Mutating a nanobody against an actinomycete acetylhydrolase

The target was an acetylhydrolase from Actinomycetota, possibly a single domain of a larger protein. Its sequence was: MTLALAYPPPPKGTMVTPTTIGGVRAEDIRPPGVAESRVLLYAHGGGYAVGSARSHRALVAAIGTAADARVISLDYRMGPEHPYPAAVDDGLAAYRELVAQGVDPSRIAIAGDSAGAGLTLAVALRLRETGEALPAVLGLICPWPDLTPGAHVRRGPAPRDAALTADLLIRFADAYLPSGQDPAEPTISPMFADLAGLPPIVMHSGGDDILASDARELEKRARAGGVDIEHRAYDGLWHDFHLFSPFLSGPSGDAPQELGRALGRRLGPG

The binder was a 113-residue nanobody, and its starting sequence was: DVQLVESGGGLVQPGGSLRLSCAASESISGIFVLAWYRQGPGEQRELVAVILGFGKTLYADSVKGRFTISRDNAKNMVYLLMSNLRPEDTAVYYCNRFEDGPWGQGTQVTVSS

Computed backbone of the complex, before any changes:
Amino acid sequence: MTLALAYPPPPKGTMVTPTTIGGVRAEDIRPPGVAESRVLLYAHGGGYAVGSARSHRALVAAIGTAADARVISLDYRMGPEHPYPAAVDDGLAAYRELVAQGVDPSRIAIAGDSAGAGLTLAVALRLRETGEALPAVLGLICPWPDLTPGAHVRRGPAPRDAALTADLLIRFADAYLPSGQDPAEPTISPMFADLAGLPPIVMHSGGDDILASDARELEKRARAGGVDIEHRAYDGLWHDFHLFSPFLSGPSGDAPQELGRALGRRLGPG
Amino acid sequence: DVQLVESGGGLVQPGGSLRLSCAASESISGIFVLAWYRQGPGEQRELVAVILGFGKTLYADSVKGRFTISRDNAKNMVYLLMSNLRPEDTAVYYCNRFEDGPWGQGTQVTVSS
């Protein structure tokens, strides 16, 4: 084992164990003192093409600590090698395995950032469609819920300091979607799904993110569908700024912990 | 795999300056995040400075205003300009992507009073 950990390191005493859940590679991350019966199932960002459980380890440990939950952080299959629906199938398989292992759905949160937030919604939509027990709460960081070409008109040009651009989003969608795939499918672009009956949503967004308008539109649609949604927009912050929160001061520096506390308030007692 | 080789460290007096260099074995123009880390005696490796693909820079509080990270994509180089150095800046400095390893040998910076 090397000391080469993803930055920043997780809280001292955090246990990180490679595991497999529902046939999906993952990290089982246990911050000190968290309830073992409360689980945060996490899907990393990276446009369905890059990223890993490892790259997000410190972020998800901070969220789990604040939520008083252990984390199962997925290394789900990604494009272009494993196009849609592989990532969604993996998220669903992992959730089902947690339930099969006896984890109470009222003690499960599913969360993700960027593409992983889209995946989070897609898994919840699949569970609702099949009548399976839903998780207690969904967590969305800077969600990418609209992979359609029309989204780029609504979004306009990327902000000057944007980490994410329309060109990158187009390339990620091309890598994720099979040839001829309708990008408006609900489990590809959850923005356009019927959202009624989904669990409560805790969502964070950055004001200087090309996807800020996606978060606003998603919030509007969720509320219209009667979904309990709590949205905090962080003015001046870029896409997925949570990954850099240790370098940020004030509210943006606390964003991972704020998300975690909000998720934790919705989870059943451990 | 991109290899990153650090250099430019040395012994310096408090208040002094050094520029660290990081030479990449392959093009860095497609690498979105590059960073400098340091590890002091008996300490865990900590992130010091980050530069994003579009030039945004971030710094640990302990070095803000004193350190400047930069990148030269044409030369495949990442730099850390360190000013007003303090004894607590003594560490082995590493350059890497915003990912976990592999790590190079690093370059030692020693600030002695």
């Amino acid at each position: 084992m090397t000391l080469a950990l993803a930055y920043p390191p997780p809280p001292k005493g955090t246990m990180v164990t490679p595991t497999t859940i529902g046939g999906v590679r993952a990290e089982d991350i246990r911050p000190p003192g968290v309830a073992e019966s409360r689980v945060l199932l996490y899907a990393h960002g990276g446009g369905y093409a890059v990223g890993s459980a490892r790259s997000h380890r410190a972020l998800v440990a901070a969220i789990g600590t604040a939520a008083d939950a252990r984390v199962i952080s997925l290394d789900y299959r990604m494009g272009p090698e494993h196009p849609y629906p592989a990532a969604v199938d993996d998220g669903l398989a992992a959730y089902r395995e947690l339930v099969a292992q006896g984890v109470d759905p009222s003690r499960i949160a599913i969360a993700g950032d960027s593409a992983g937030a889209g995946l989070t919604l897609a898994v919840a939509l699949r569970l609702r469609e099949t009548g399976e027990a839903l998780p207690a709460v969904l967590g969305l960081i800077c969600p990418w819920p609209d992979l359609t070409p029309g989204a780029h008109v609504r979004r306009g040009p990327a902000p000057r300091d944007a980490a994410l651009t329309a060109d990158l989003l187009i390339r990620f969608a091309d890598a994720y979607l099979p040839s001829g795939q309708d990008p408006a499918e609900p489990t590809i672009s959850p923005m356009f799904a019927d959202l009624a009956g989904l669990p409560p949503i805790v969502m964070h967004s950055g004001g200087d993110d090309i996807l800020a308008s996606d978060a606003r539109e998603l919030e509007k649609r969720a509320r219209a569908g009667g979904v309990d949604i709590e949205h905090r927009a962080y003015d001046g912050l870029w896409h997925d700024f949570h990954l850099f929160s240790p370098f940020l001061s004030g509210p943006s520096g606390d964003a991972p912990q704020e998300l975690g506390r909000a998720l934790g308030r919705r989870l059943g007692p451990g | 795999d991109v290899q990153l080789v650090e250099s430019g460290g040395g012994l310096v007096q408090p208040g002094g300056s050094l520029r660290l260099s990081c030479a990449a074995s392959e093009s860095i123009s497609g690498i979105f995040v590059l960073a400098w880390y340091r590890q002091g005696p008996g300490e865990q490796r900590e992130l010091v400075a980050v530069i994003l693909g579009f030039g945004k820079t971030l710094y640990a509080d302990s070095v803000k205003g004193r350190f400047t990270i930069s990148r030269d994509n044409a030369k495949n180089m990442v730099y850390l300009l360190m000013s007003n150095l303090r004894p607590e800046d003594t560490a082995v400095y590493y350059c890497n992507r915003f990912e976990d390893g592999p790590w190079g040998q690093g370059t030692q910076v020693t600030v002695s009073s």

The site on the target included the N-terminal segment, a stretch around R54 and H56, a loop running from R160 to T165, and a hydrophobic patch made of W238, L243, F244 and F247. Residues are numbered sequentially along each chain, without an antibody numbering scheme. All structures and effects on binding described here were computed, and none was measured. Each design was made from the current lead and compared with it, beginning with the starting nanobody. Mutations always refer to the binder.

Design 1. The mutation L52→Y replaced a CDR2 leucine that only grazed the target's W238. Predicted affinity fell sharply, and the mutation was discarded. No reliable model of the complex emerged, so the new contacts were unknown. A rigid, bulky ring may have been hard to accommodate beside W238.

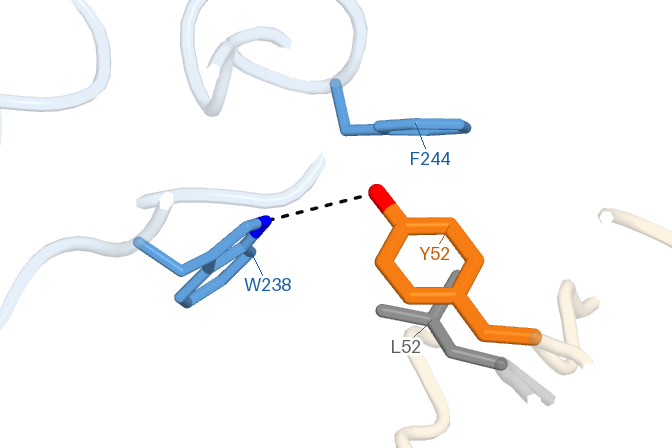
L52→Y near target W238 and F244, with the old side chain in gray, the new one in orange and target residues in blue. These views use one predicted model apiece and draw its polar contacts as dashes; a bond that most other predictions lack is treated as absent in the text.

Design 2. K56→L changed a CDR2 lysine that lay against the target's W238. Predicted affinity was essentially unchanged, and lysine was kept. The binder shifted its position, but leucine still met W238. Both side chains offer aliphatic carbons to the indole ring, which suggested that the positive charge mattered little here.

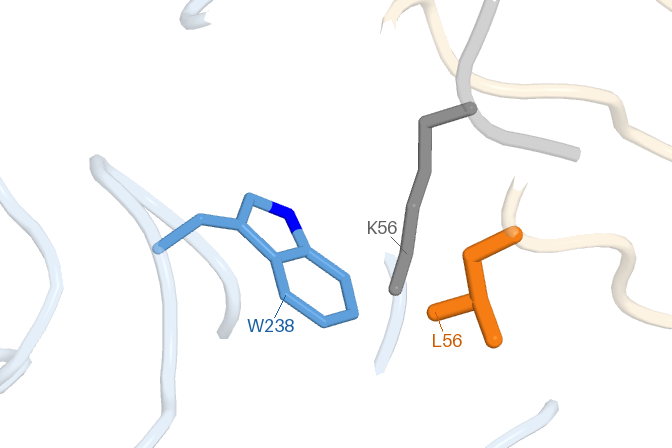
K56→L beside target W238.

Design 3. F32→K/L52→V/F54→Y/Y59→R altered CDR1 and CDR2 together. F32 had rested on the target's A163, while the others made only light contact: L52 with W238, F54 with A162 and A163, and Y59 with F247. This design was predicted to bind more weakly and was set aside. It could not be placed on the target with confidence. Putting charges beside nonpolar residues may have been costly, but no mutation could be singled out.

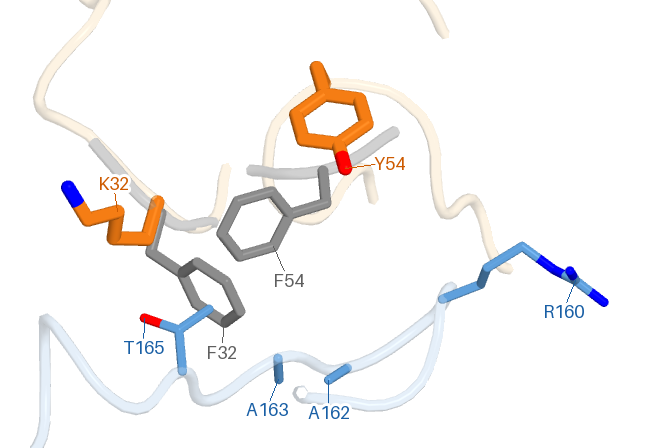
F32→K and F54→Y overlaid on the earlier pose, with target R160, A162, A163 and T165.

Design 4. L58→H replaced a CDR2 leucine nestled among the target's W238, F244 and F247. A large fall in predicted affinity followed, so leucine stayed. The binding mode became uncertain. Leucine suits an aromatic cluster because it buries nonpolar surface and needs no hydrogen bonds, whereas histidine probably brought in polar nitrogens without partners.

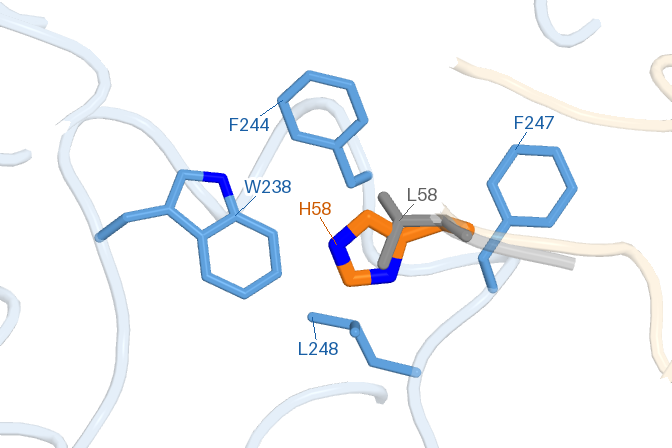
L58→H among target W238, F244, F247 and L248.

Design 5. D100→R reversed the charge of a CDR3 aspartate that formed a salt bridge with the target's R54. Predicted affinity fell, and the current lead was retained. Although there was no dependable structure to inspect, the likely cause was that an attractive pair had become two neighboring positive charges.

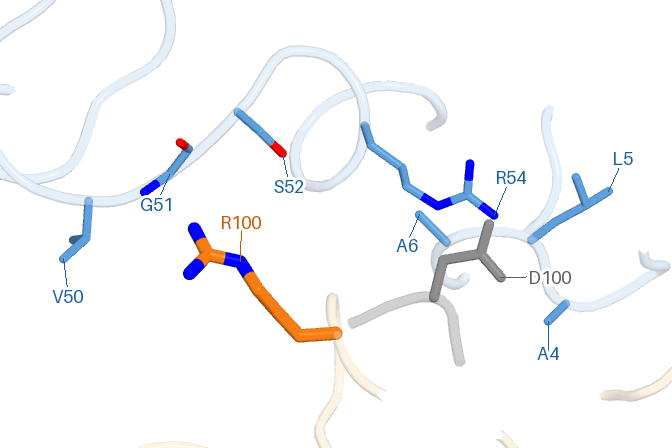
D100→R overlaid on the earlier pose, near target R54, S52 and A4 to A6.

Design 6. F54→Y/L58→Y/Y59→W/F98→K combined three CDR2 mutations with one in CDR3. On the target, F54 had brushed A162 and A163, L58 had sat in the aromatic cluster, Y59 had skimmed F247, and F98 had contacted Y7 and F244. The design was predicted to bind much more weakly and was dropped. Its placement was unresolved. Crowding at position 58 and a charge next to F244 were both plausible causes.

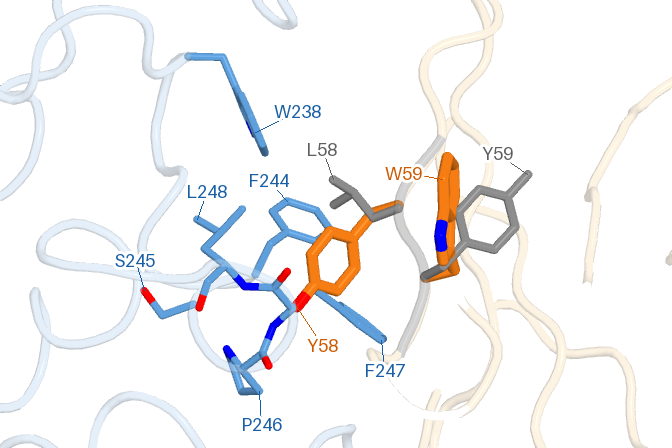
L58→Y and Y59→W overlaid on the earlier pose, with target W238 and F244 to L248.

Design 7. F54→Y/L58→Y/Y59→W/D100→N repeated those CDR2 mutations, left F98 intact and neutralized the aspartate paired with the target's R54. Predicted affinity dropped steeply, and none of the mutations was kept. Again no trustworthy complex was obtained. A large loss therefore did not require F98→K. The shared L58→Y was a reasonable suspect in light of design 4, though it was never tested alone.

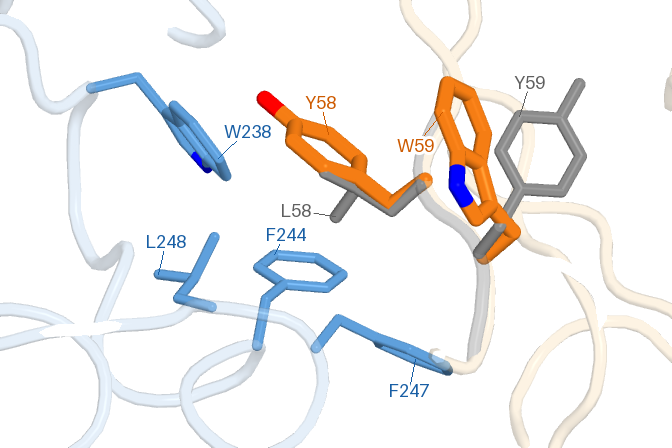
L58→Y and Y59→W overlaid on the earlier pose, beside target W238, F244, F247 and L248.

Design 8. F32→P/L52→M/G53→L/F54→Y changed one CDR1 residue and three consecutive CDR2 residues. F32 had lain against the target's A163, L52 had grazed W238, G53 had no stable contact, and F54 had brushed A162 and A163. Predicted affinity rose, and this design became the current lead. P32 kept the contact with A163, M52 settled against D161 and W238, and Y54 lay along R160 and D161. The backbone at binder positions 53 to 56 now formed hydrogen bonds to the target's D161, and binder V50 reached F244. The gain probably reflected a better fit between CDR2 and the target loop, with flexible methionine perhaps fitting where tyrosine had not. Credit belonged to the set as a whole, particularly as F54→Y had also appeared in designs 3, 6 and 7.

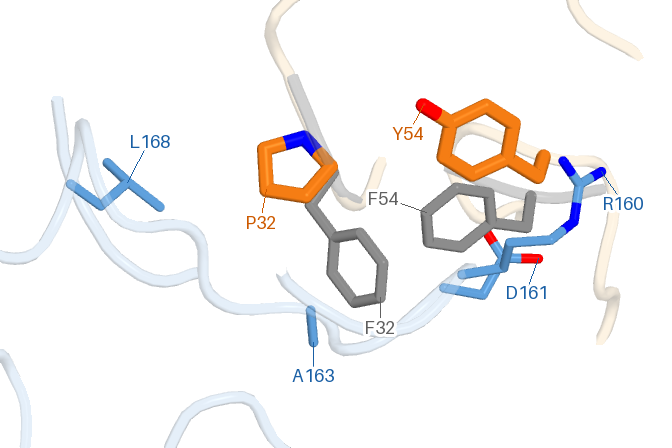
F54→Y and F32→P with target R160, D161, A163 and L168, the old binder overlaid on the new pose.

Design 9. V33→A/K56→R shortened a CDR1 valine that touched the target's A163 and F244. It also replaced the lysine that contacted W238 and D161, hydrogen bonding to the latter through its backbone. The result was a large fall in predicted affinity, and the pair was rejected. The complex could not be modelled reliably. Alanine may have left a gap between the target's loop and its aromatic patch, although arginine could also have disturbed the fit.

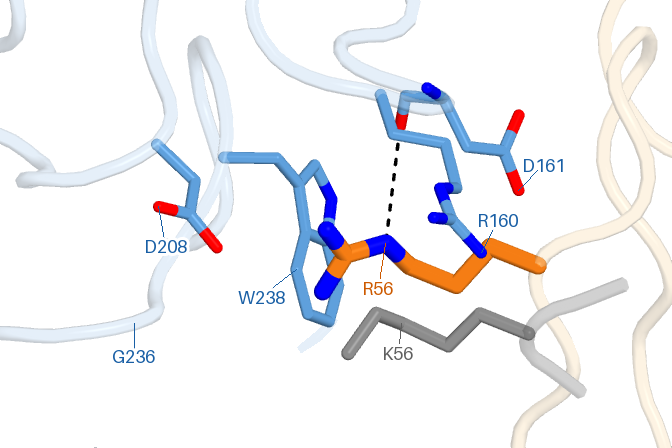
K56→R near target R160, D161, D208, G236 and W238.

Design 10. E99→L/G101→E changed two CDR3 residues, neither of which had a persistent contact with the target. The design was predicted to bind more tightly and replaced the current lead. L99 lightly touched the target's S55 and L243, and E101 approached T2, L3 and A4. These faint contacts did not fully explain the gain. Leucine may have suited the neighborhood of L243 better than glutamate had, but the two mutations were not separated.

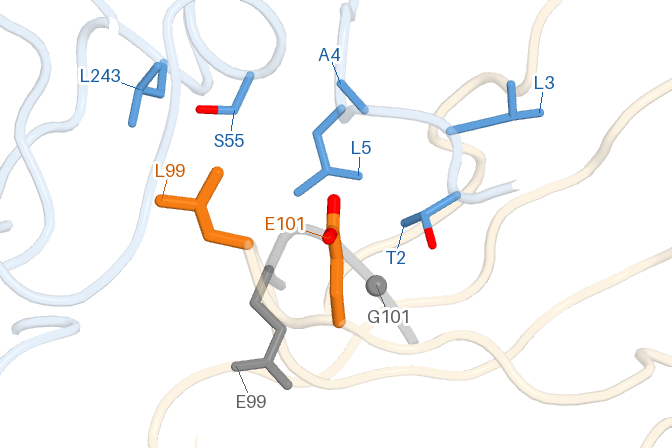
E99→L and G101→E with target T2 to L5, S55 and L243.

Design 11. G55→D replaced a CDR2 glycine whose backbone was hydrogen bonded to the target's D161. Predicted affinity rose, and the mutation was carried forward. D55 itself made no lasting contact, and binder L53 and Y54 also lost their hydrogen bonds to D161. Instead, M52 moved from D161 onto the target's A162 and A163, and L53 formed a main-chain hydrogen bond with the backbone of A162. The effect thus appeared indirect. Losing glycine's flexibility, or placing a negative charge near D161, may have steered CDR2 into a better register along the loop.

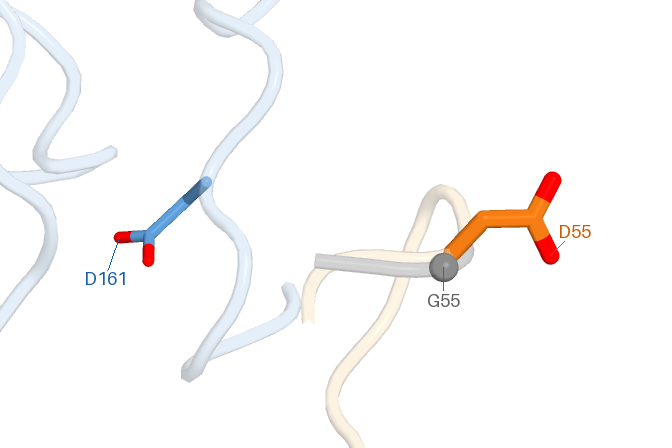
G55→D near target D161.

Design 12. G30→I/Y54→T/Y59→L/E101→N touched all three CDRs. G30 had been in marginal contact with the target's R171, as had Y59 with F247. Y54 had lain along R160 and D161, and E101 by now formed a salt bridge with R54. Predicted affinity fell, so the current lead stood. In a shifted pose, I30 grazed L168 and R171, T54 met A162, L59 still skimmed F247, and N101 only brushed L3. Binder D100 gained hydrogen bonds to the target's S52, but P32 and V33 lost A163, and P32 also lost L168. The new hydrogen bonds apparently did not repay the loss of the salt bridge and the packing, though each mutation's share was unknown.

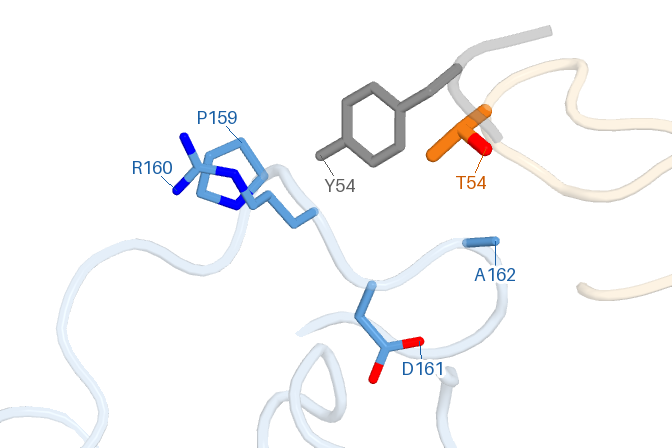
Y54→T beside target P159, R160, D161 and A162.

Design 13. K56→R was introduced alone, replacing a lysine that now rested against the target's A162 and W238. There was no appreciable change in predicted affinity, and lysine was retained. Arginine kept both contacts, while binder M52 lost touch with A163. Together with design 2, this suggested that position 56 accepted various side chains able to cover W238. It also pointed to V33→A as the likelier liability in design 9, although CDR2 had rearranged since then.

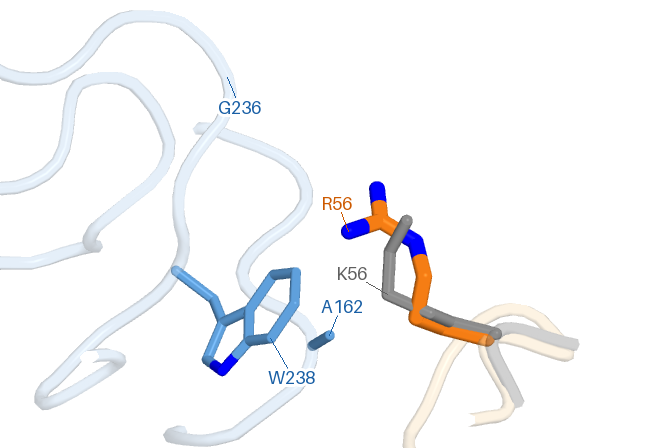
K56→R with target A162, G236 and W238.

Design 14. Y54→F/L58→K/L99→F/D100→N altered CDR2 and CDR3. On the target, Y54 had contacted R160 and D161, L58 had occupied the aromatic cluster, L99 had come to rest on H56 and L243, and D100 now only grazed A4. This design was predicted to bind far more weakly and was not kept. No credible pose was found. Burying a lysine among aromatic rings was the most evident hazard, consistent with the other replacements of L58, but the remaining mutations may have contributed.

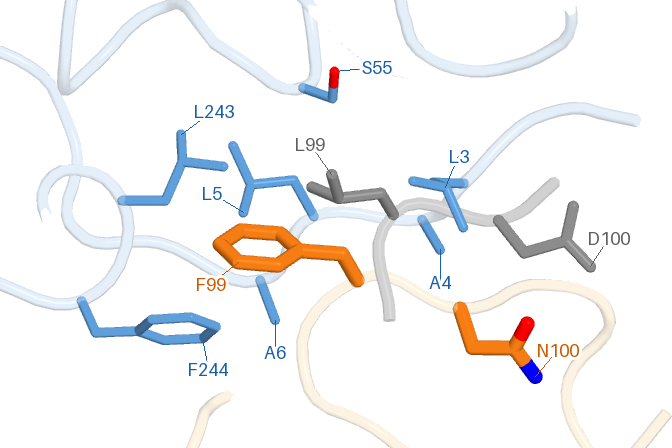
L99→F and D100→N near target L3 to A6, S55, L243 and F244.

The best design overall was design 11, which carried F32→P/L52→M/G53→L/F54→Y/G55→D/E99→L/G101→E. It was predicted to bind much more tightly than the starting nanobody, and its interface was modelled with confidence. Its sequence was: DVQLVESGGGLVQPGGSLRLSCAASESISGIPVLAWYRQGPGEQRELVAVIMLYDKTLYADSVKGRFTISRDNAKNMVYLLMSNLRPEDTAVYYCNRFLDEPWGQGTQVTVSS

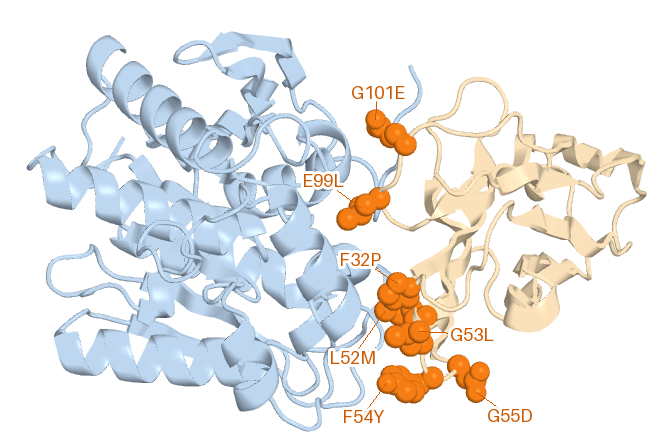
The whole final complex, with the target in pale blue, the binder in pale orange and side chains that differ from the start as orange spheres.

The predictions favored nonpolar coverage of the target's hydrophobic patch. Binder L58 sat among W238, F244 and F247, and every design that replaced it fell sharply in predicted affinity. Around it, M52 covered W238 and F244, V33 bridged A163 and F244, framework L47 met F247, and F98 and L99 covered L243. Position 56 was more permissive, with lysine, leucine or arginine all able to lie against W238.

Along the target's loop, the predictions favored close shape and backbone complementarity. Binder P32 lay against A163 and L168, Y54 ran along R160 and D161, and the main chain of L53 paired with A162, apparently helped by aspartate at position 55. At the CDR3 edge, they favored an acidic partner for the target's R54, supplied first by D100 and finally by E101, with framework W103 resting on T2 and A4.

The changes to avoid, by the same predictions, were a polar, charged or bulky ring side chain at position 58, tyrosine at position 52, a positive charge facing R54 and, less certainly, a smaller side chain at position 33.